User: My target is ferritin from Bacteroidota, an iron-storage protein. Where does my 94-residue minibinder sit on it?

Target: MRIFTQPKKRKAMLSKNMESALNAQIRIEAESSQVYLAMASFAETQGFEGVSLFMYMHSDEERQHMLKFVKYINERGGHATISELSKPPLEYGSIKEMFQNLFDHEVKVSKSINDLVHISLQEQDYATHNFLQWYVAEQIEEEALARTILDKINLIGDDKGGLYLFDRDVQAITVQPSTASPAQ

Starting binder: MRTDLTAEEIRFLGRKMRKALLILVFYASSGPALRLTAEQLARLRRHYAPYLDQFGAFVAANPGRLRNPYVRFLRRQVREIRRLFDEQEREARQ

Structure prediction before any mutation:
């Protein structure tokens, strides 16, 4: 038989509909991580070290968003599933086009989170509603950050010197101490 | 308010501080062409205040954790975030 028995009985506290929708969101968060990694790689080829670092770190953060869904589904007695991911675009154009793409992507993710909130309310699944509020707050920040960066880039326009300074500013804020790990 | 934080929770606060700094620094460096209104600044401060306060309480209760370079780095970021809020709020009243 199996090497391990089933874990201690978990309550089946997710409807099939809620579980399916949450599993679809795992894919969306994982694809966000992949897109930001692709943007990081592309920015590096374009000589934007600060933007590249920002996108690498943003990719890692999106992976944590995915893992939080995985853990929640399993804790609620569901089965988190890992599915195939779409191939991200190879190129992202100018820095402005890249950040416009990032903003548009975050708006789509916000809509998918709102859809999950809607399902949770329709089903009176208040535990899931509460869990999702963390993501609602995260998306508010992600959209605000993307808009702020776009506003700055639009001010800079085509000024290559301004774009260089922008990249340097992003790098300076994004870089952490070389021993960046909280002590336990 | 909790005064002891796990490594994961400290990293989470670090992400919040980085995002707040990016927003505040970009508006601070853009001059009058891009300026947050007093209302926008108040909303932004309300959003980040719980995270700043949570970190402040953690440090106050656990001063020995300042031996950790990452904790010191976050304290500097929190101080800079508060300075930028104060500065931009003064400018918005002009």

Reply: The site spans a helical surface and the target's C-terminal tail. It includes an acidic cluster (E61, E138, E141, E142) and a largely nonpolar patch (F54, L145, I149, F166, V170, I173), bordered by D151 and K152. The binder's first helix supplies most of the contacts. The structures and effects on binding described here all come from prediction, so treat them as plausible guesses rather than measurements.

User: What does K16→Y do to the binder?

Reply: K16, in the first helix, forms salt bridges with the target's E138 and E141. The variant is predicted to bind far worse than the starting design, and it cannot be placed reliably on the target. Losing a positive charge beside those glutamates is the likely cause.

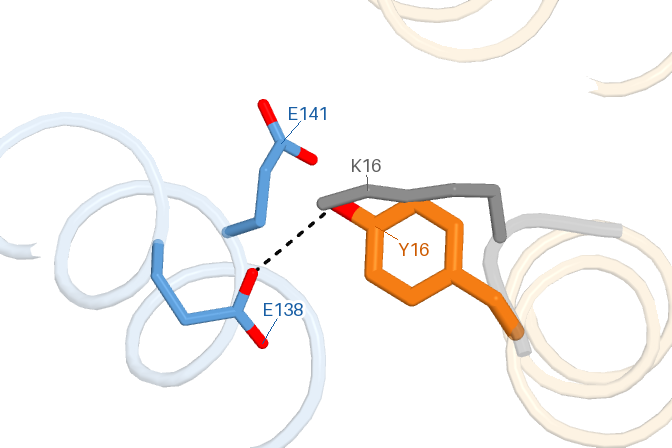
K16→Y beside target E138 and E141, with the old side chain gray, the new one orange and target residues blue. Only one of the repeated predictions is pictured each time, with dashes for its possible hydrogen bonds; the text counts only contacts that most of the models share.

User: What about I23→L together with F26→G?

Reply: Both lie in the first helix, I23 against the target's A144, L145 and T148, and F26 against T148, I149, F166 and V170. The calculation strongly disfavors the pair and yields no trustworthy arrangement. Glycine removes a large nonpolar side chain and may loosen the helix, though either replacement could contribute.

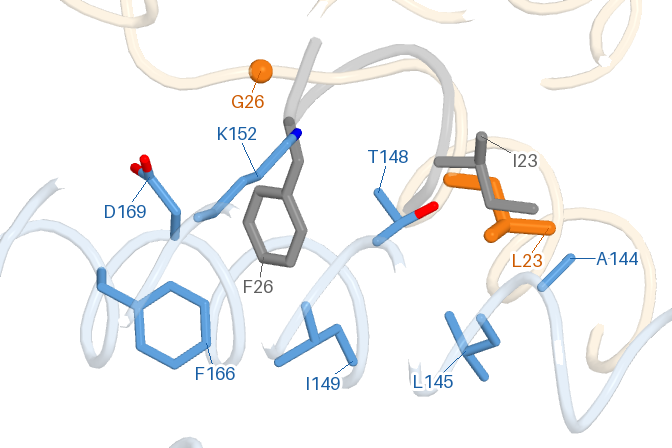
I23→L and F26→G near target A144, L145, T148, I149 and F166.

User: And F26→V alone?

Reply: This exchanges the same ring on the target's nonpolar patch while keeping binder I23. Predicted binding is greatly reduced, and the binder's placement is again uncertain. Valine is probably too short to fill the space, and its branched shape suits helices poorly.

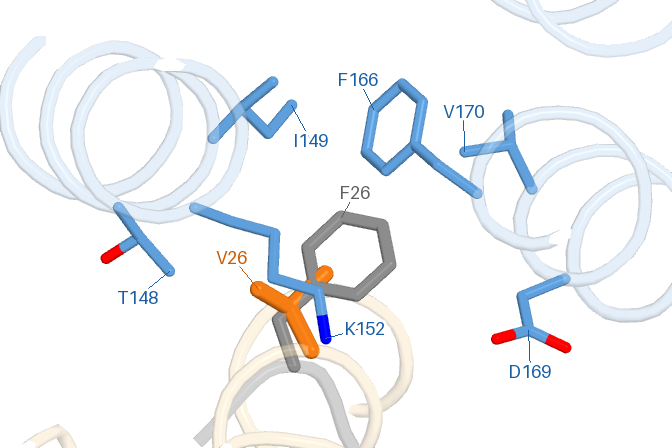
F26→V with target T148, I149, F166 and V170.

User: How does S30→W fare?

Reply: S30, late in the first helix, hydrogen-bonds to the target's K152. The modelled interface deteriorates. Tryptophan rests against target K152 and I156, but the hydrogen bonds from binder positions 29 and 30 to K152 disappear. The added packing apparently cannot compensate, even with a new bond from binder Y70 to target Q176.

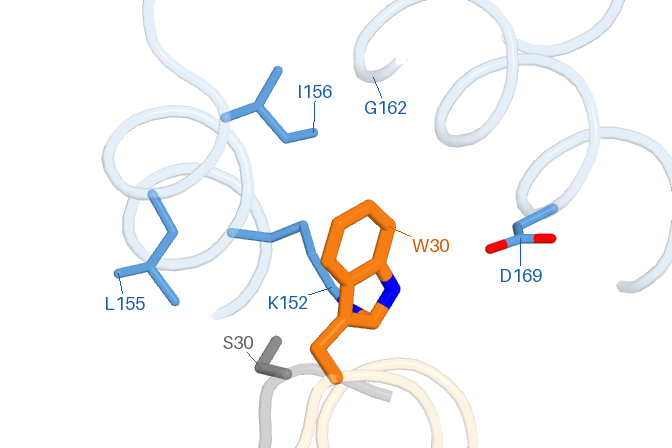
S30→W near target K152, L155 and I156.

User: What happens with H47→F?

Reply: H47, in the second helix, touches and hydrogen-bonds to the target's E141. The modelled interface improves greatly, making this variant the current lead. Phenylalanine lies across target A137, I140 and E141. This broader nonpolar contact seems to outweigh losing both the hydrogen bond and binder K19's salt bridge to E141.

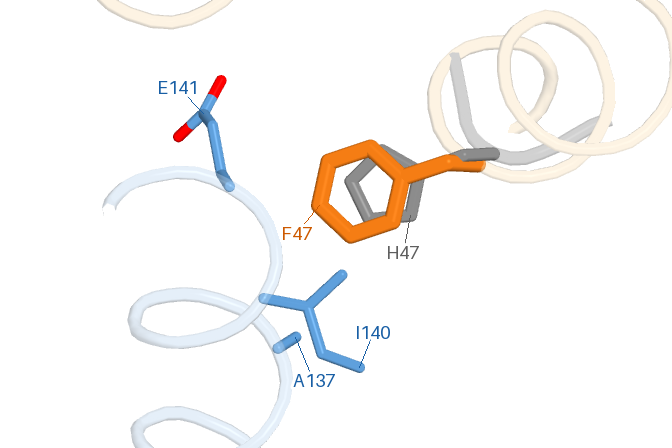
H47→F with target A137, I140 and E141.

User: Suppose we add F26→L and Q77→R.

Reply: In the current lead, F26 contacts the target's T148, I149, F166, D169 and V170, while Q77, in the fourth helix, has no lasting partner. The pair is predicted to bind better, and both are carried forward.

Leucine retains target T148, I149 and F166, and arginine lies against target I173 and hydrogen-bonds to its backbone. Binder L21 and L22 gain nonpolar contacts, while Y27 loses its hydrogen bond to target D151. Arginine may add an anchor while leucine fills the patch adequately, but their contributions cannot be separated.

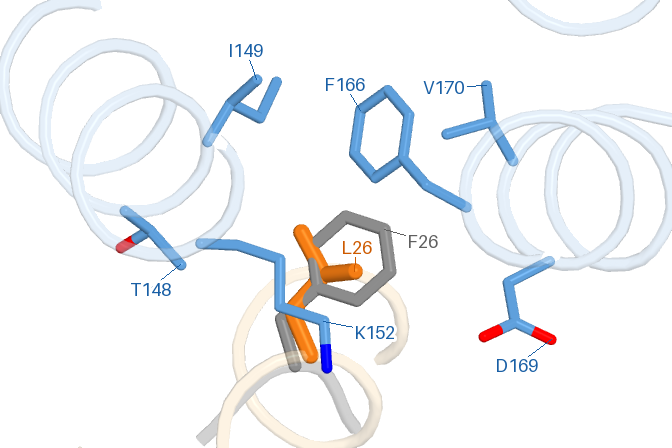
F26→L among target T148, I149, F166, D169 and V170.

User: What does R67→T do?

Reply: R67, in the third helix, only grazes the target's Q184. Predicted binding is essentially unchanged, so the current lead stays. Threonine makes no persistent contact, and there was probably little to lose.

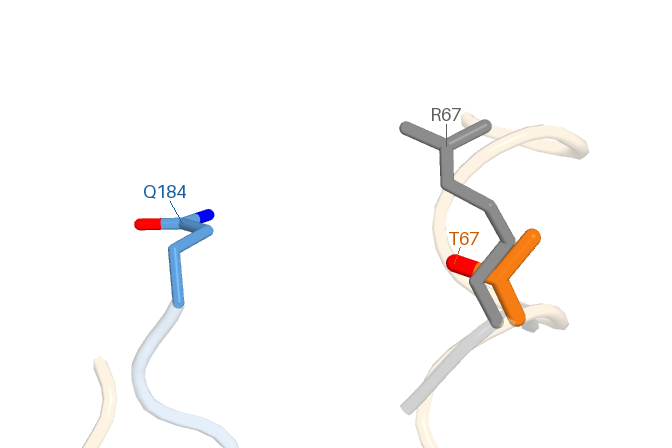
R67→T near target Q184.

User: And R82→D?

Reply: R82 sits in the fourth helix without engaging the target. The calculation shows no real preference, and R82 is kept. Aspartate finds no target partner either, so the charge reversal is presumably too remote to matter.

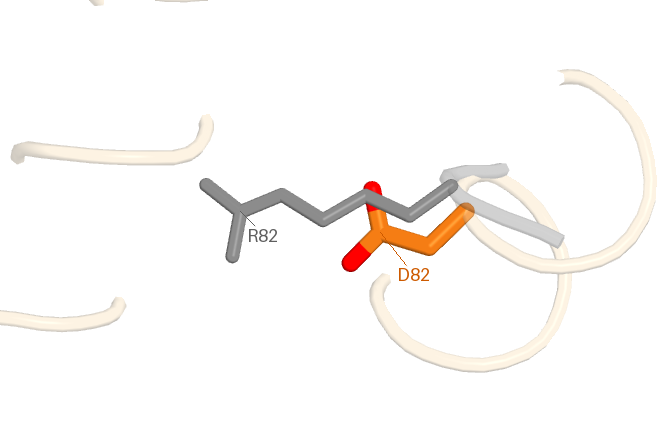
R82→D, with no target residue near enough to draw.

User: How about R18→K?

Reply: R18, in the first helix, pairs with the target's E61 and touches I173 and T174. Expected affinity stays about level, and the replacement is not adopted. Lysine keeps the salt bridge and the I173 contact but lets go of T174, while binder K19 gains a bridge to target E141. Either positive side chain seems adequate.

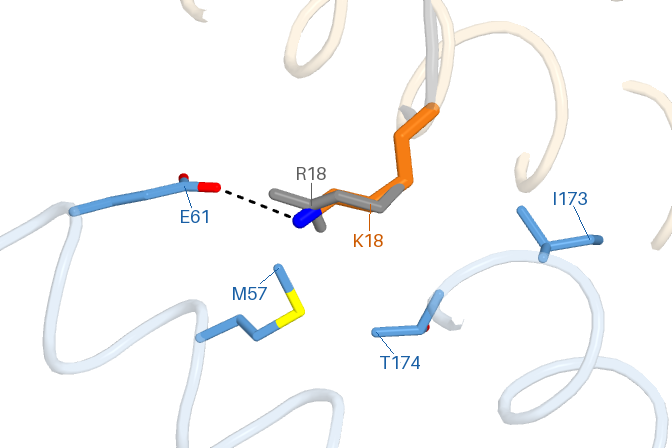
R18→K with target M57, E61, I173 and T174.

User: What about its neighbor, K19→R?

Reply: K19 forms salt bridges with the target's E61 and E142 and lies against E141 and L145. This replacement is expected to reduce affinity. Arginine adds bridges to target E138 and E141 but leaves L145, while binder K16 and F47 lose packing against target E141 and I140, respectively. The larger charged group may disturb the local fit more than its extra salt bridges repay.

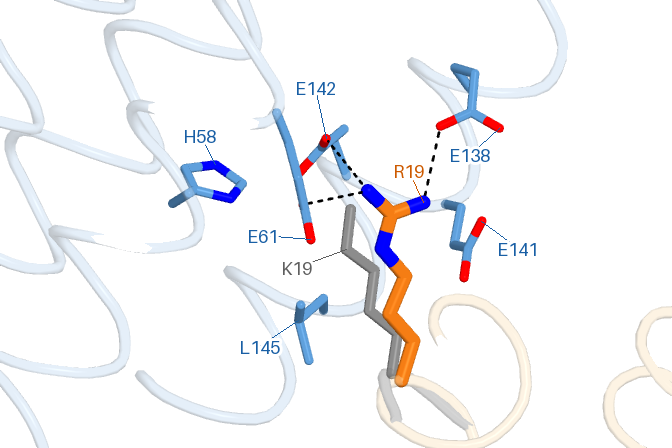
K19→R among target E61, E138, E141, E142 and L145.

User: What comes of Y27→R?

Reply: In the current lead, this first-helix tyrosine rests on the target's T148. Predicted binding is improved, and R27 joins F47, L26 and R77 in the current lead. Arginine keeps that contact, hydrogen-bonds to T148 and forms a salt bridge with target D151. Binder I23 and L34 also gain contact with target A144 and K152, respectively. A long, positive side chain probably suits this polar, acidic border.

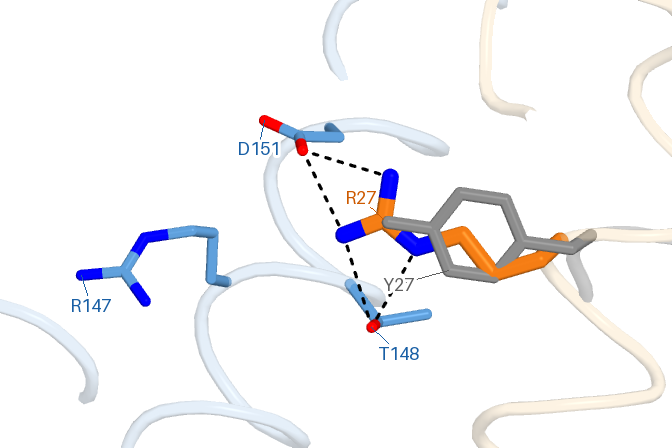
Y27→R beside target R147, T148 and D151.

User: And F47→D?

Reply: F47 covers the target's A137, I140 and E141. The variant is predicted to bind worse. Aspartate has no stable contact there, and other interactions rearrange, with binder Y51 taking over from Y48 in hydrogen-bonding to E141. A short, negative side chain likely sacrifices the ring's packing and is repelled by the glutamate.

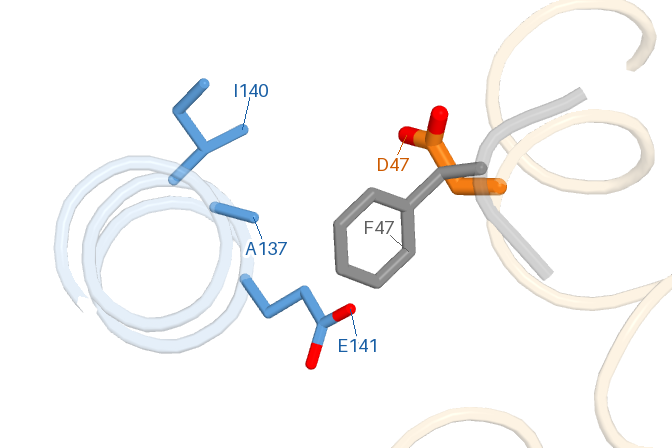
F47→D with target A137, I140 and E141.

User: How does F73→L compare?

Reply: F73, in the fourth helix, leans on P177 in the target's tail. The modelled interface is about as good as before, and the current lead stands. Leucine still reaches the proline, suggesting that a ring is unnecessary, although binder L21 and R77 lose packing against target I173.

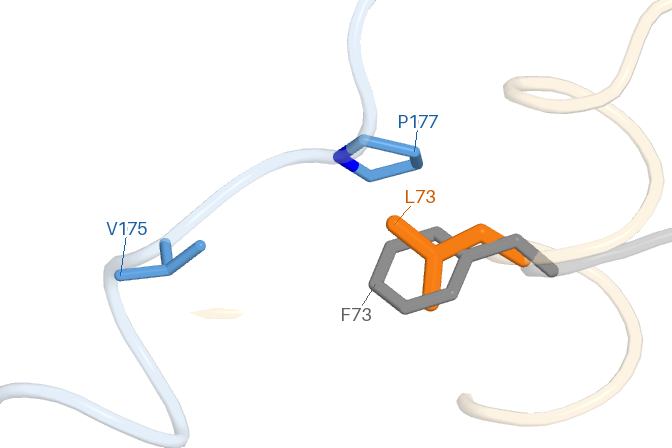
F73→L near target V175 and P177.

User: What about L26→E combined with R27→M?

Reply: L26 contacts the target's T148, I149 and F166, while R27 bonds with T148 and D151. The modelled interface deteriorates sharply. Glutamate touches target F166 and pairs with K152, but sits near the negative D169. Methionine keeps only the packing against T148. Charge repulsion and the loss of arginine's polar bonds may both contribute.

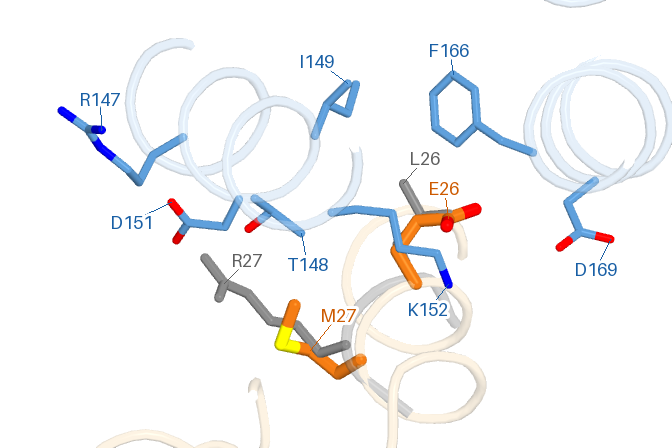
L26→E and R27→M among target T148, D151, K152, F166 and D169.

User: What happens with K16→N?

Reply: K16 still bridges the target's E138 and E141 in the current lead. The replacement is expected to reduce affinity greatly. Asparagine only brushes E138, and binder F47 loses contact with target I140. Together with the tyrosine variant, this suggests that the position needs a positive charge with sufficient reach.

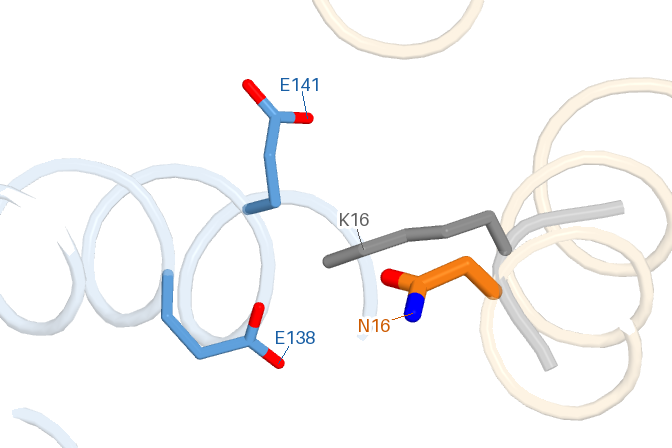
K16→N beside target E138 and E141.

User: And R15→Q?

Reply: R15, in the first helix, touches the target's E61 without a salt bridge. Predicted binding hardly changes, so R15 remains. Glutamine preserves that contact, which suggests that charge matters little at this position.

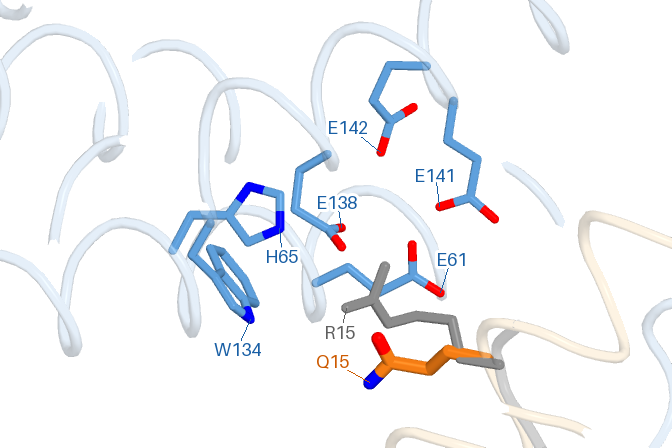
R15→Q with target E61, H65, W134 and E138.

User: What does L21→I do?

Reply: L21, also in the first helix, sits against the target's I173. The variant is neither favored nor disfavored by the calculation, and L21 is retained. Isoleucine seems to provide equivalent nonpolar contact with I173, although binder R77 loses its packing there.

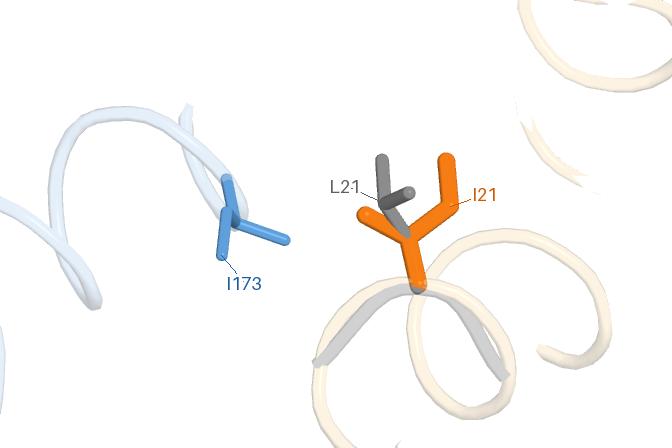
L21→I beside target I173.

User: How about L26→D?

Reply: L26 occupies the patch formed by the target's T148, I149 and F166. Predicted binding is reduced. Aspartate makes no consistent contact, and binder R27 leaves target T148 and D151 for D169. New backbone hydrogen bonds from binder L22 and V25 to target K152 apparently cannot offset this. A short, charged side chain probably fits the patch poorly and unsettles its neighbor.

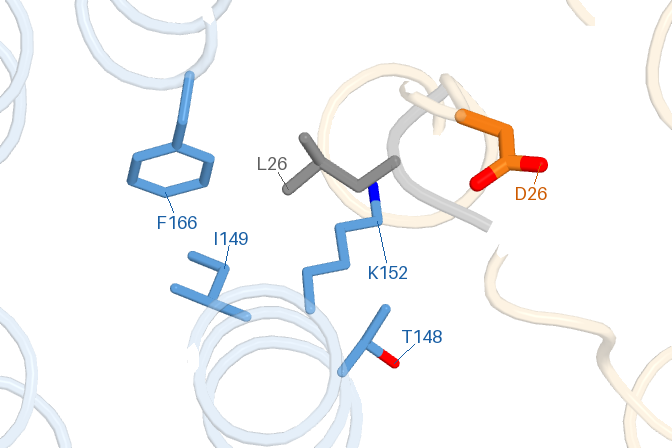
L26→D near target T148, I149, K152 and F166.

User: Which design comes out best overall?

Reply: It is the one carrying H47→F, F26→L, Q77→R and Y27→R. It is predicted to bind far better than the starting design, and its interface is modelled with confidence.

Final binder: MRTDLTAEEIRFLGRKMRKALLILVLRASSGPALRLTAEQLARLRRFYAPYLDQFGAFVAANPGRLRNPYVRFLRRRVREIRRLFDEQEREARQ

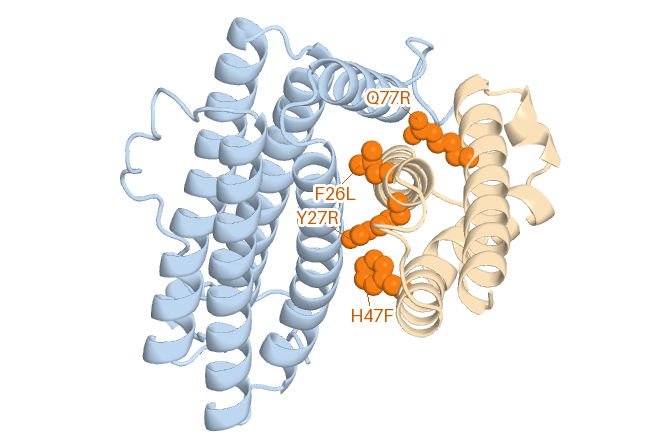
The whole final complex, with the target pale blue, the binder pale orange and side chains that differ from the start as orange spheres.

User: So what does this target want from a binder?

Reply: The predictions favor a helix that presents positive side chains to the acidic cluster and nonpolar ones to the adjoining patch. On the binder, that means lysine at 16 and 19, with either arginine or lysine at 18. Position 26 appears to need a sizeable nonpolar residue, leucine or phenylalanine, alongside the packing from positions 21, 22 and 23.

Around that core, the calculation favors phenylalanine at 47 over the target's A137 and I140, arginine at 27 facing target D151, and serine at 30 bonding to target K152. Arginine at 77 reaches the target's backbone, though it is favored only as part of a pair with L26. Binder positions 15, 67, 73 and 82 tolerate the replacements tried.

The predictions argue against neutral residues at 16, small or acidic ones at 26, aspartate at 47 and tryptophan at 30. They also disfavor arginine at 19, where added salt bridges seem to come at the expense of the surrounding packing.